# Side-chain swaps in a minibinder against an NFACT domain protein

The target was the NFACT RNA-binding domain-containing protein from Blumeria graminis f. sp. tritici.

Target sequence: MVYYFTSILTTPPARIYAGKDKFENEELIKFGLEDDVWFHVENLSSAHIYLRLSEDQSWNDLPEDLLIDCAQLTKANSIEGNKKSDVSIIYTPWTNLKKDGSMVAGQVGFKDSSQASRISL

Starting minibinder: QRVKDFENYQLKLRIRPGGYLRIYARVPKKNAKENFEAFAAAMQKLADEGKADLDNPEFQRVLAEALEKRGMSLILQFIDQ

Predicted complex (target, then binder):
């Protein structure tokens, strides 16, 4: 079963989830939702963290504290990333994720790389 | 203002047999340890009293005070095993 997290910074609280293992990660990559924003540590192994957008939120105009919460959670759930300072956290709409037969488990590309943003923690 | 103005803490509380609450807290650097320890003690008391539940008014009040009076940011994870 997936892990569920709640950020209480917003009203209503923001819903966040992650796959428990590489098999759930593959399921979420394949069967995500249009309103989900994917977070990952750039160039390192990490949890795949998904934020479910509220109806009035845009993936590239999130409240700063909510964005930082999701990014910090993503960093906290990366063994190597959590040990480093100034780690880059990349995020993009789930709809922008690309998965094809050339990619290994847990690997994703982007349909449009200009639709991905980064925050350093 | 900046991510560097906060310290990161985690708290894991047993709230029932086989049930845990993990809290990821970002705490303003000024008096961060003292403020986190006060928050953790309040949460531990609620957990011990079976009140660590999003529908409980005392739990809601402690969360609201952490956000509004202490400037914290909190992510909650309820875990069942």
């Amino acid at each position: 079963m997936v892990y569920y997290f709640t950020s209480i910074l917003t009203t209503p609280p923001a819903r966040i989830y992650a796959g428990k293992d590489k098999f759930e990660n593959e399921e979420l990559i394949k069967f995500g939702l249009e309103d989900d924003v994917w977070f990952h540590v750039e160039n390192l192994s990490s949890a795949h963290i998904y934020l479910r957008l509220s109806e009035d939120q845009s993936w590239n105009d999130l409240p700063e504290d909510l964005l930082i919460d999701c990014a910090q959670l993503t960093k906290a759930n990366s063994i190597e990333g959590n040990k480093k300072s100034d780690v880059s956290i990349i995020y993009t709409p789930w709809t922008n994720l690309k998965k094809d037969g050339s990619m290994v488990a847990g690997q994703v590309g982007f349909k449009d790389s200009s639709q991905a943003s980064r925050i350093s923690l | 203002q900046r991510v560097k103005d906060f310290e990161n803490y985690q708290l894991k509380l047993r709230i029932r047999p086989g049930g845990y609450l993990r809290i990821y807290a970002r705490v303003p650097k000024k008096n961060a340890k003292e403020n986190f320890e006060a928050f953790a003690a309040a949460m531990q008391k609620l957990a011990d009293e079976g009140k660590a539940d999003l529908d409980n008014p005392e739990f809601q009040r402690v969360l609201a005070e952490a956000l509004e009076k202490r400037g914290m940011s909190l992510i909650l994870q309820f875990i069942d095993q």

All structures were computed, so every binding effect drawn from them is a prediction, not a measurement.

## 1. Tyr9→Pro

The first swap in the binder was Tyr9→Pro, and it helped predicted binding. Neither residue made steady target contact from this loop, and binder Arg26 stopped packing against target Gln72, so the contacts did not explain the gain. Proline may have stiffened the loop in a useful shape. This mutant became the baseline.

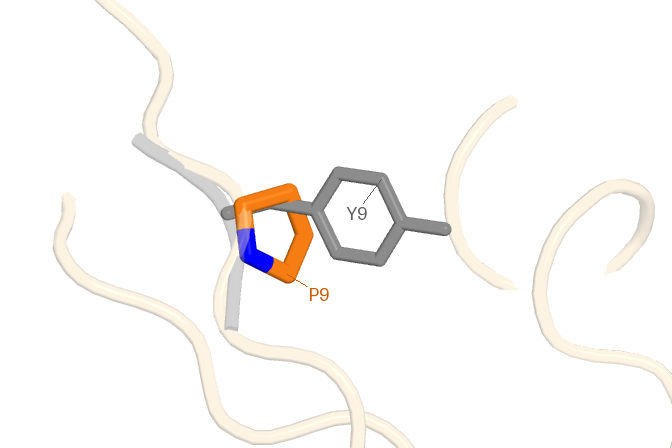
Tyr9→Pro, with the old side chain gray and the new one orange; target residues, blue in close-ups, were too distant to draw. Here and below, any dashes link polar atoms that lie close in one sampled model; the text follows the consensus of the predictions, so the two can differ.

## 2. Tyr24→His

Introducing Tyr24→His brought a steep decline in predicted binding. From the binder's second strand, tyrosine had rested against target Phe5, Leu73 and Ala76. The mutant could not be placed reliably on the target, perhaps because the smaller, more polar histidine covered that hydrophobic patch poorly. Tyr24 stayed.

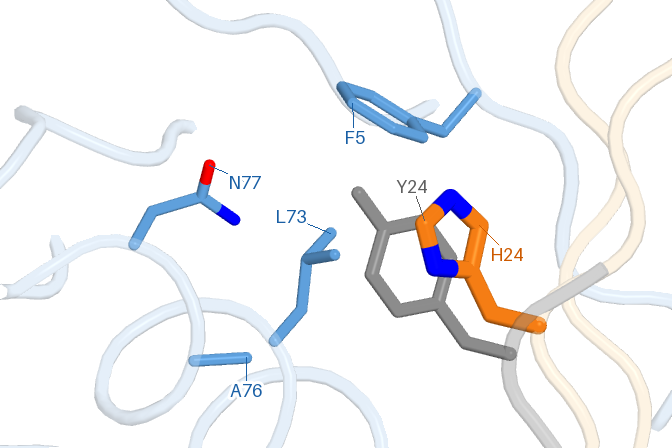
Tyr24→His beside target Phe5, Leu73, Ala76 and Asn77.

## 3. Ile75→Gln

With Ile75→Gln in place, the binder was expected to bind far worse. Isoleucine, on the third strand, had nestled among target Phe5, Ser7, Asp69 and Leu73. No dependable complex emerged with glutamine, whose amide was probably costly to bury against the nonpolar members of that group. The swap was dropped.

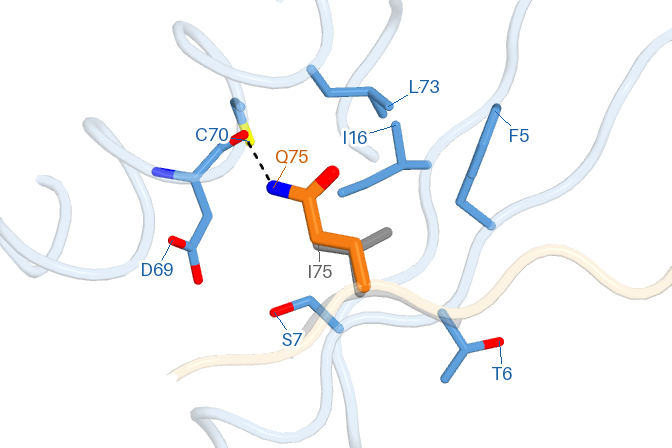
Ile75→Gln among target residues including Phe5, Ser7, Asp69 and Leu73.

## 4. Asn8→Phe

For Asn8→Phe, the computed binding verdict was favorable. The loop asparagine had only grazed target Gln72, whereas phenylalanine packed against both Ile68 and Gln72. The ring likely buried more of that helical surface than the short amide could. Binder Arg26 also shifted its packing from target Ile68 to Asp65. Phe8 joined Pro9 in the baseline.

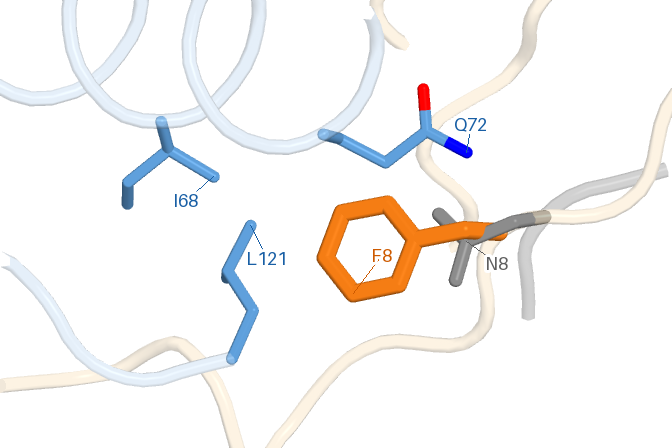
Asn8→Phe with target Ile68, Gln72 and Leu121.

## 5. Arg2→Pro

Next came Arg2→Pro, which hurt predicted binding. From the binder's N-terminal loop, arginine had formed salt bridges with target Glu64 and Asp65. Proline, short and uncharged, kept no lasting contact, so the lost charge pairing was the likely cost. The baseline kept Arg2.

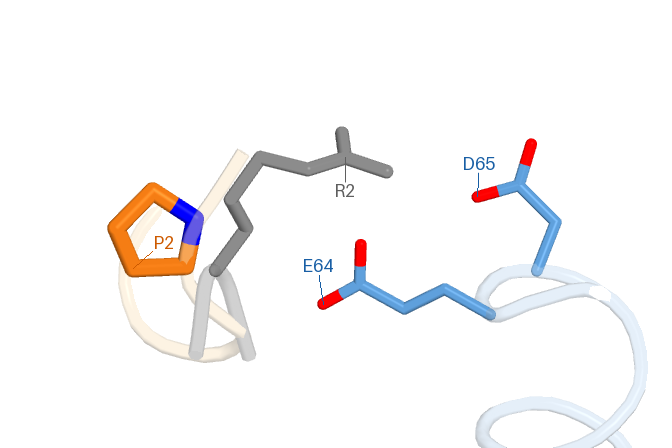
Arg2→Pro near target Glu64 and Asp65.

## 6. Ser73→Glu

Introducing Ser73→Glu produced a large drop in modeled binding. The third-strand serine had hydrogen-bonded to target Asp69, while the mutant's placement was uncertain. A longer, negatively charged side chain plausibly both crowded the site and repelled the aspartate. The swap was set aside.

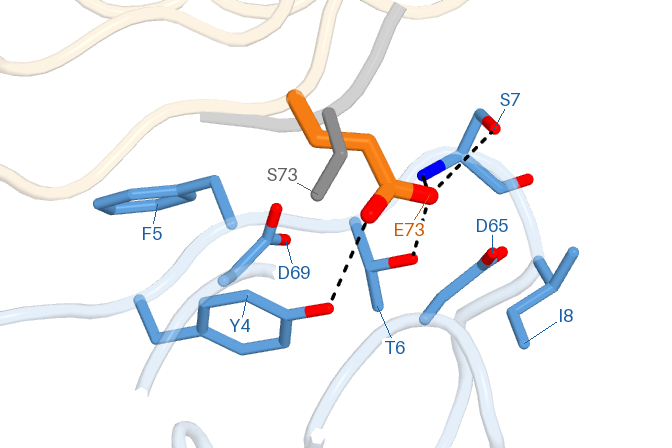
Ser73→Glu with target Tyr4 through Ile8, Asp65 and Asp69.

## 7. Arg26→Tyr

With Arg26→Tyr in place, predicted binding was much weaker. Arginine, on the second strand, had made salt bridges with target Asp65 and Asp69. Tyrosine hydrogen-bonded to Asp65 and lay against it and Ile68. Elsewhere, binder Ala25 gained a backbone hydrogen bond to target Gln72, and binder Leu67 met target Leu9. These additions apparently could not replace a positive charge between two acids. Arg26 remained.

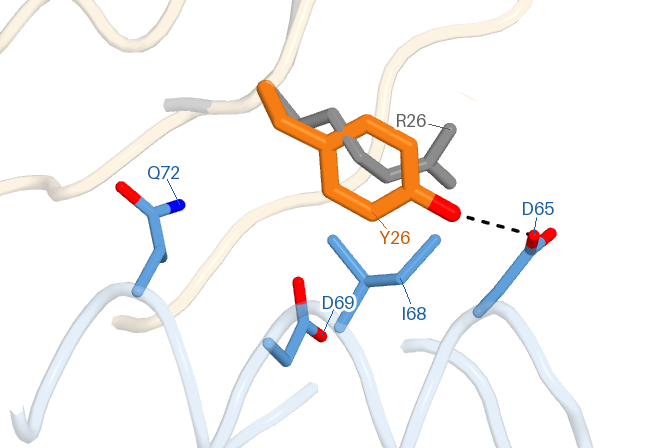
Arg26→Tyr beside target Asp65, Ile68, Asp69 and Gln72.

## 8. Ser73→Asn

For Ser73→Asn, the predicted binding verdict was unfavorable. Serine's hydrogen bond to target Asp69 gave way to glancing contacts with Leu9, Asp65 and Asp69. The setback was milder than with glutamate, suggesting that the small hydroxyl fitted best and that negative charge added a further penalty. The baseline was unchanged.

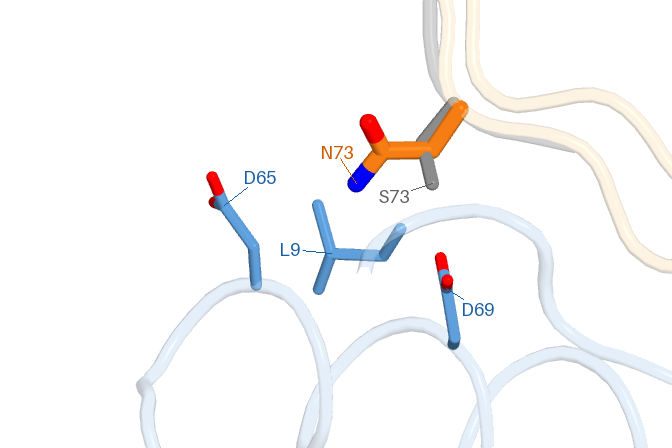
Ser73→Asn near target Leu9, Asp65 and Asp69.

## 9. Ile75→Glu

The next swap, Ile75→Glu, badly hurt predicted binding. Where isoleucine had packed against target Phe5, Ser7, Asp69 and Leu73, glutamate yielded no trustworthy bound arrangement. Together with the glutamine mutant, this pointed to a need for a nonpolar side chain, with repulsion from Asp69 a possible extra cost here. Ile75 was retained.

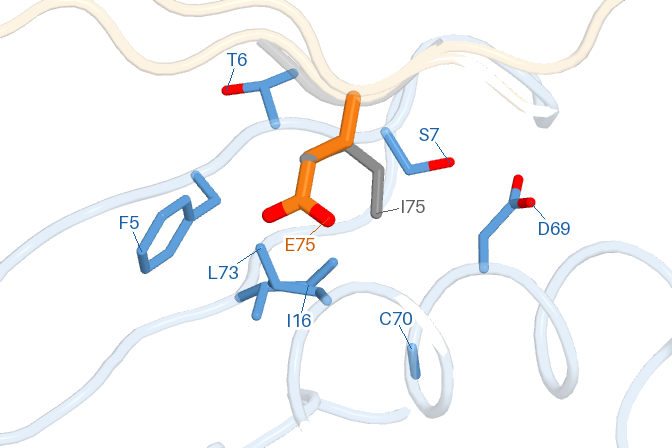
Ile75→Glu laid onto the earlier design's pose, among target residues including Phe5, Ser7, Asp69 and Leu73.

## 10. Pro17→Gly

Introducing Pro17→Gly gave an improvement in computed binding. This loop position had no stable target contact before or after, although binder Arg26 gained packing against target Asp69. Glycine's flexibility may have let the neighboring strands settle, but no direct contact accounted for the result. Gly17 entered the baseline alongside Phe8 and Pro9.

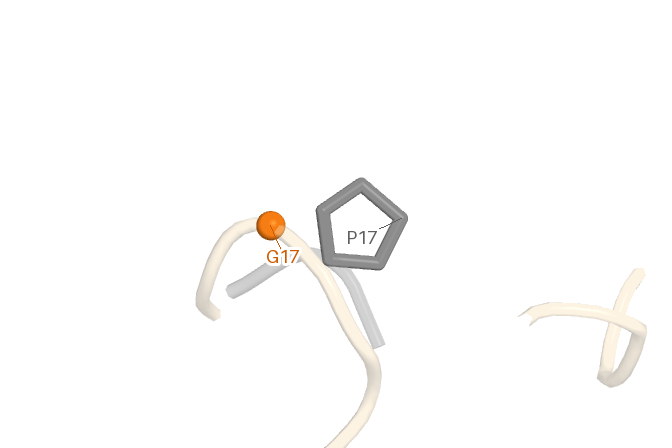
Pro17→Gly, with no target residue near enough to draw.

## 11. Gln77→Trp

Carrying Gln77→Trp, the binder was predicted to bind far worse. Glutamine, on the third strand, had leaned on target Phe5. The mutant found no convincing position on the target, possibly because the bulky indole did not fit beside the paired binder and target strands. Gln77 stayed.

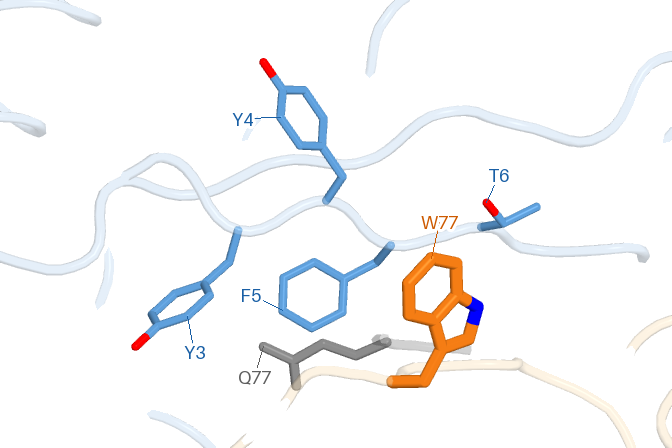
Gln77→Trp beside target Tyr3, Tyr4, Phe5 and Thr6.

## 12. Arg26→Tyr

For Arg26→Tyr, now on the baseline containing Gly17, the computed binding verdict was strongly unfavorable. Arginine had both packed against and formed salt bridges with target Asp65 and Asp69. This time tyrosine gave no reliable complex. Large losses on both backgrounds strengthened the case for positive charge here, and Arg26 was kept.

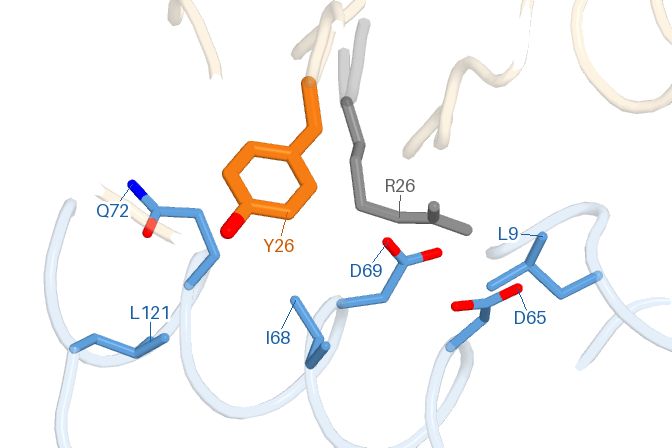
Arg26→Tyr with target residues including Asp65, Ile68, Asp69 and Gln72.

## 13. Tyr24→His

Tyr24→His returned on the updated baseline, and it severely hurt predicted binding. Here tyrosine had covered target Phe5, Leu73 and Ala76 while hydrogen-bonding to Asn77. Histidine kept only Leu73, and binder Arg26 lost its packing against target Asp69. The smaller ring seemed unable to span the patch or reach Asn77. The swap was discarded.

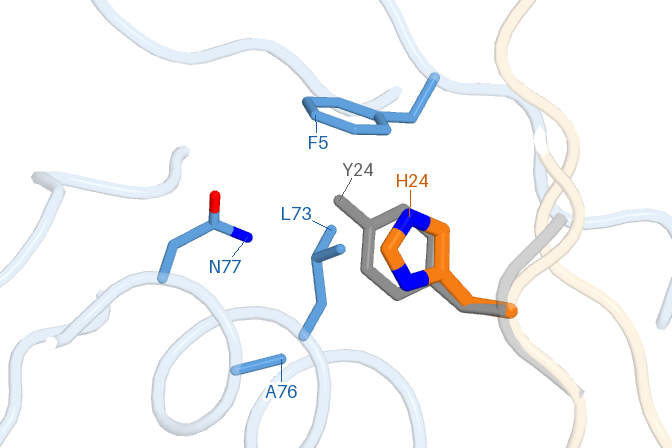
Tyr24→His with target Phe5, Leu73, Ala76 and Asn77.

## 14. Gln77→Glu

Introducing Gln77→Glu led to a sharp fall in modeled binding. Glutamate still touched target Phe5, though binder Arg26 no longer packed against target Asp69. So small a contact change hardly explained the loss. A negative charge may have been unwelcome beside an aromatic ring. The baseline stood.

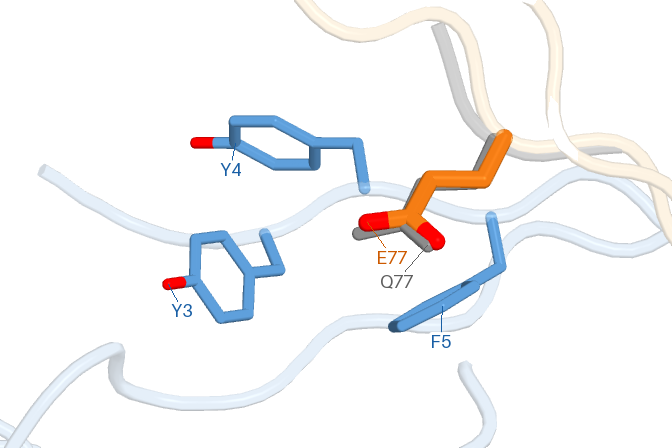
Gln77→Glu beside target Tyr3, Tyr4 and Phe5.

## 15. Gln77→Arg

With Gln77→Arg in place, expected binding was far weaker. Arginine kept the contact with target Phe5 and added Tyr3, while binder Arg26 again lost its packing against target Asp69. The contacts left the size of the drop unexplained. Since tryptophan and both charges fared badly, the position probably preferred a neutral residue of moderate size. Gln77 remained.

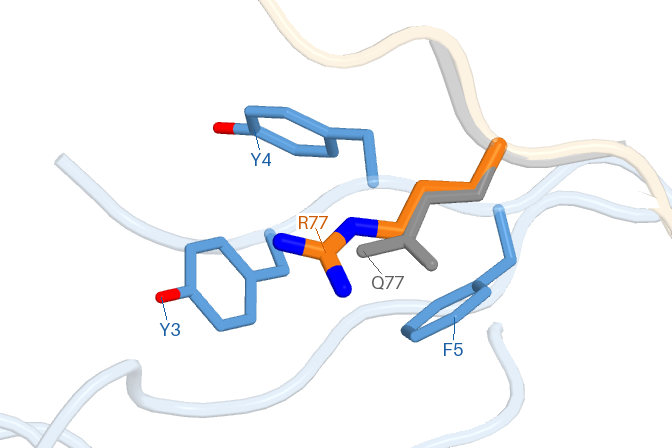
Gln77→Arg near target Tyr3, Tyr4 and Phe5.

## 16. Arg2→Gln

For Arg2→Gln, the predicted binding verdict was heavily unfavorable. The salt bridges to target Glu64 and Asp65 dwindled to a faint touch on Glu64, and binder Arg26 lost its packing against target Asp69. As with proline, removing the charge was the likely cause, though it was unclear why glutamine cost more. The swap was not kept.

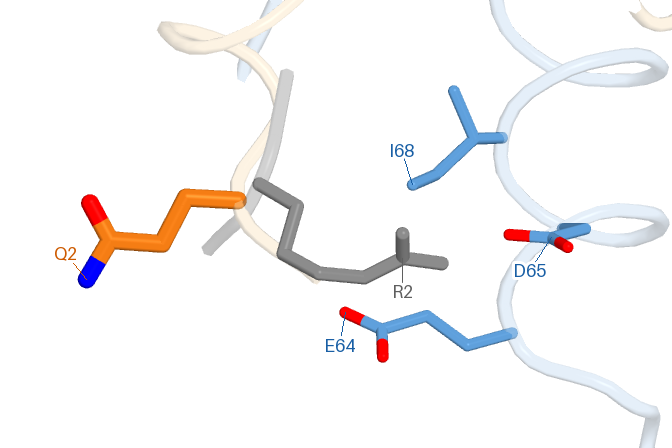
Arg2→Gln with target Glu64, Asp65 and Ile68.

## The resulting design and what the target favors

The best design combined Asn8→Phe, Tyr9→Pro and Pro17→Gly, and its predicted binding was far better than that of the start.

Final sequence: QRVKDFEFPQLKLRIRGGGYLRIYARVPKKNAKENFEAFAAAMQKLADEGKADLDNPEFQRVLAEALEKRGMSLILQFIDQ

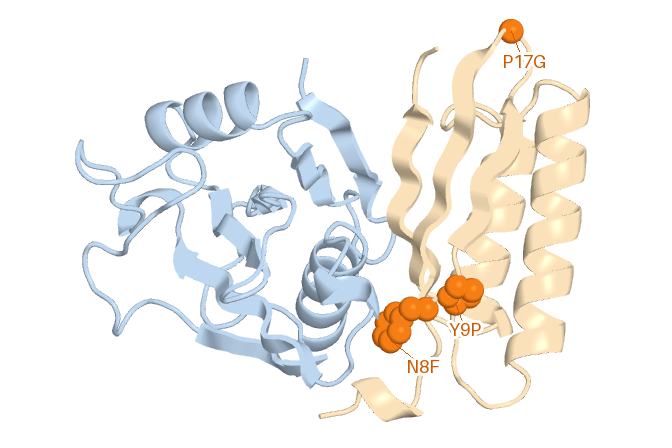
The final complex, with the target pale blue, the binder pale orange and the side chains that differ from the start as orange spheres.

The predictions favored a binder that paired its third strand with the target, through backbone hydrogen bonds from Leu74 and Leu76 to target Ile8 and Thr6, respectively. Beside that pairing, target Phe5 and Leu73 were best served by nonpolar Ile75 and by Tyr24, a large ring that also hydrogen-bonded to target Asn77. Binder Val3 and Phe8 covered target Ile68, with the aromatic ring reaching Gln72 too.

The target's acidic Glu64, Asp65 and Asp69 appeared to call for positive charge at binder positions 2 and 26, and for a small hydroxyl at 73. At 77, neutral glutamine outperformed every replacement tried. Loop positions without steady target contact also mattered, with proline favored at 9 and glycine at 17.

The predictions argued against removing either arginine's charge, shrinking the ring at 24, enlarging 73, making 75 polar, or adding bulk or charge at 77.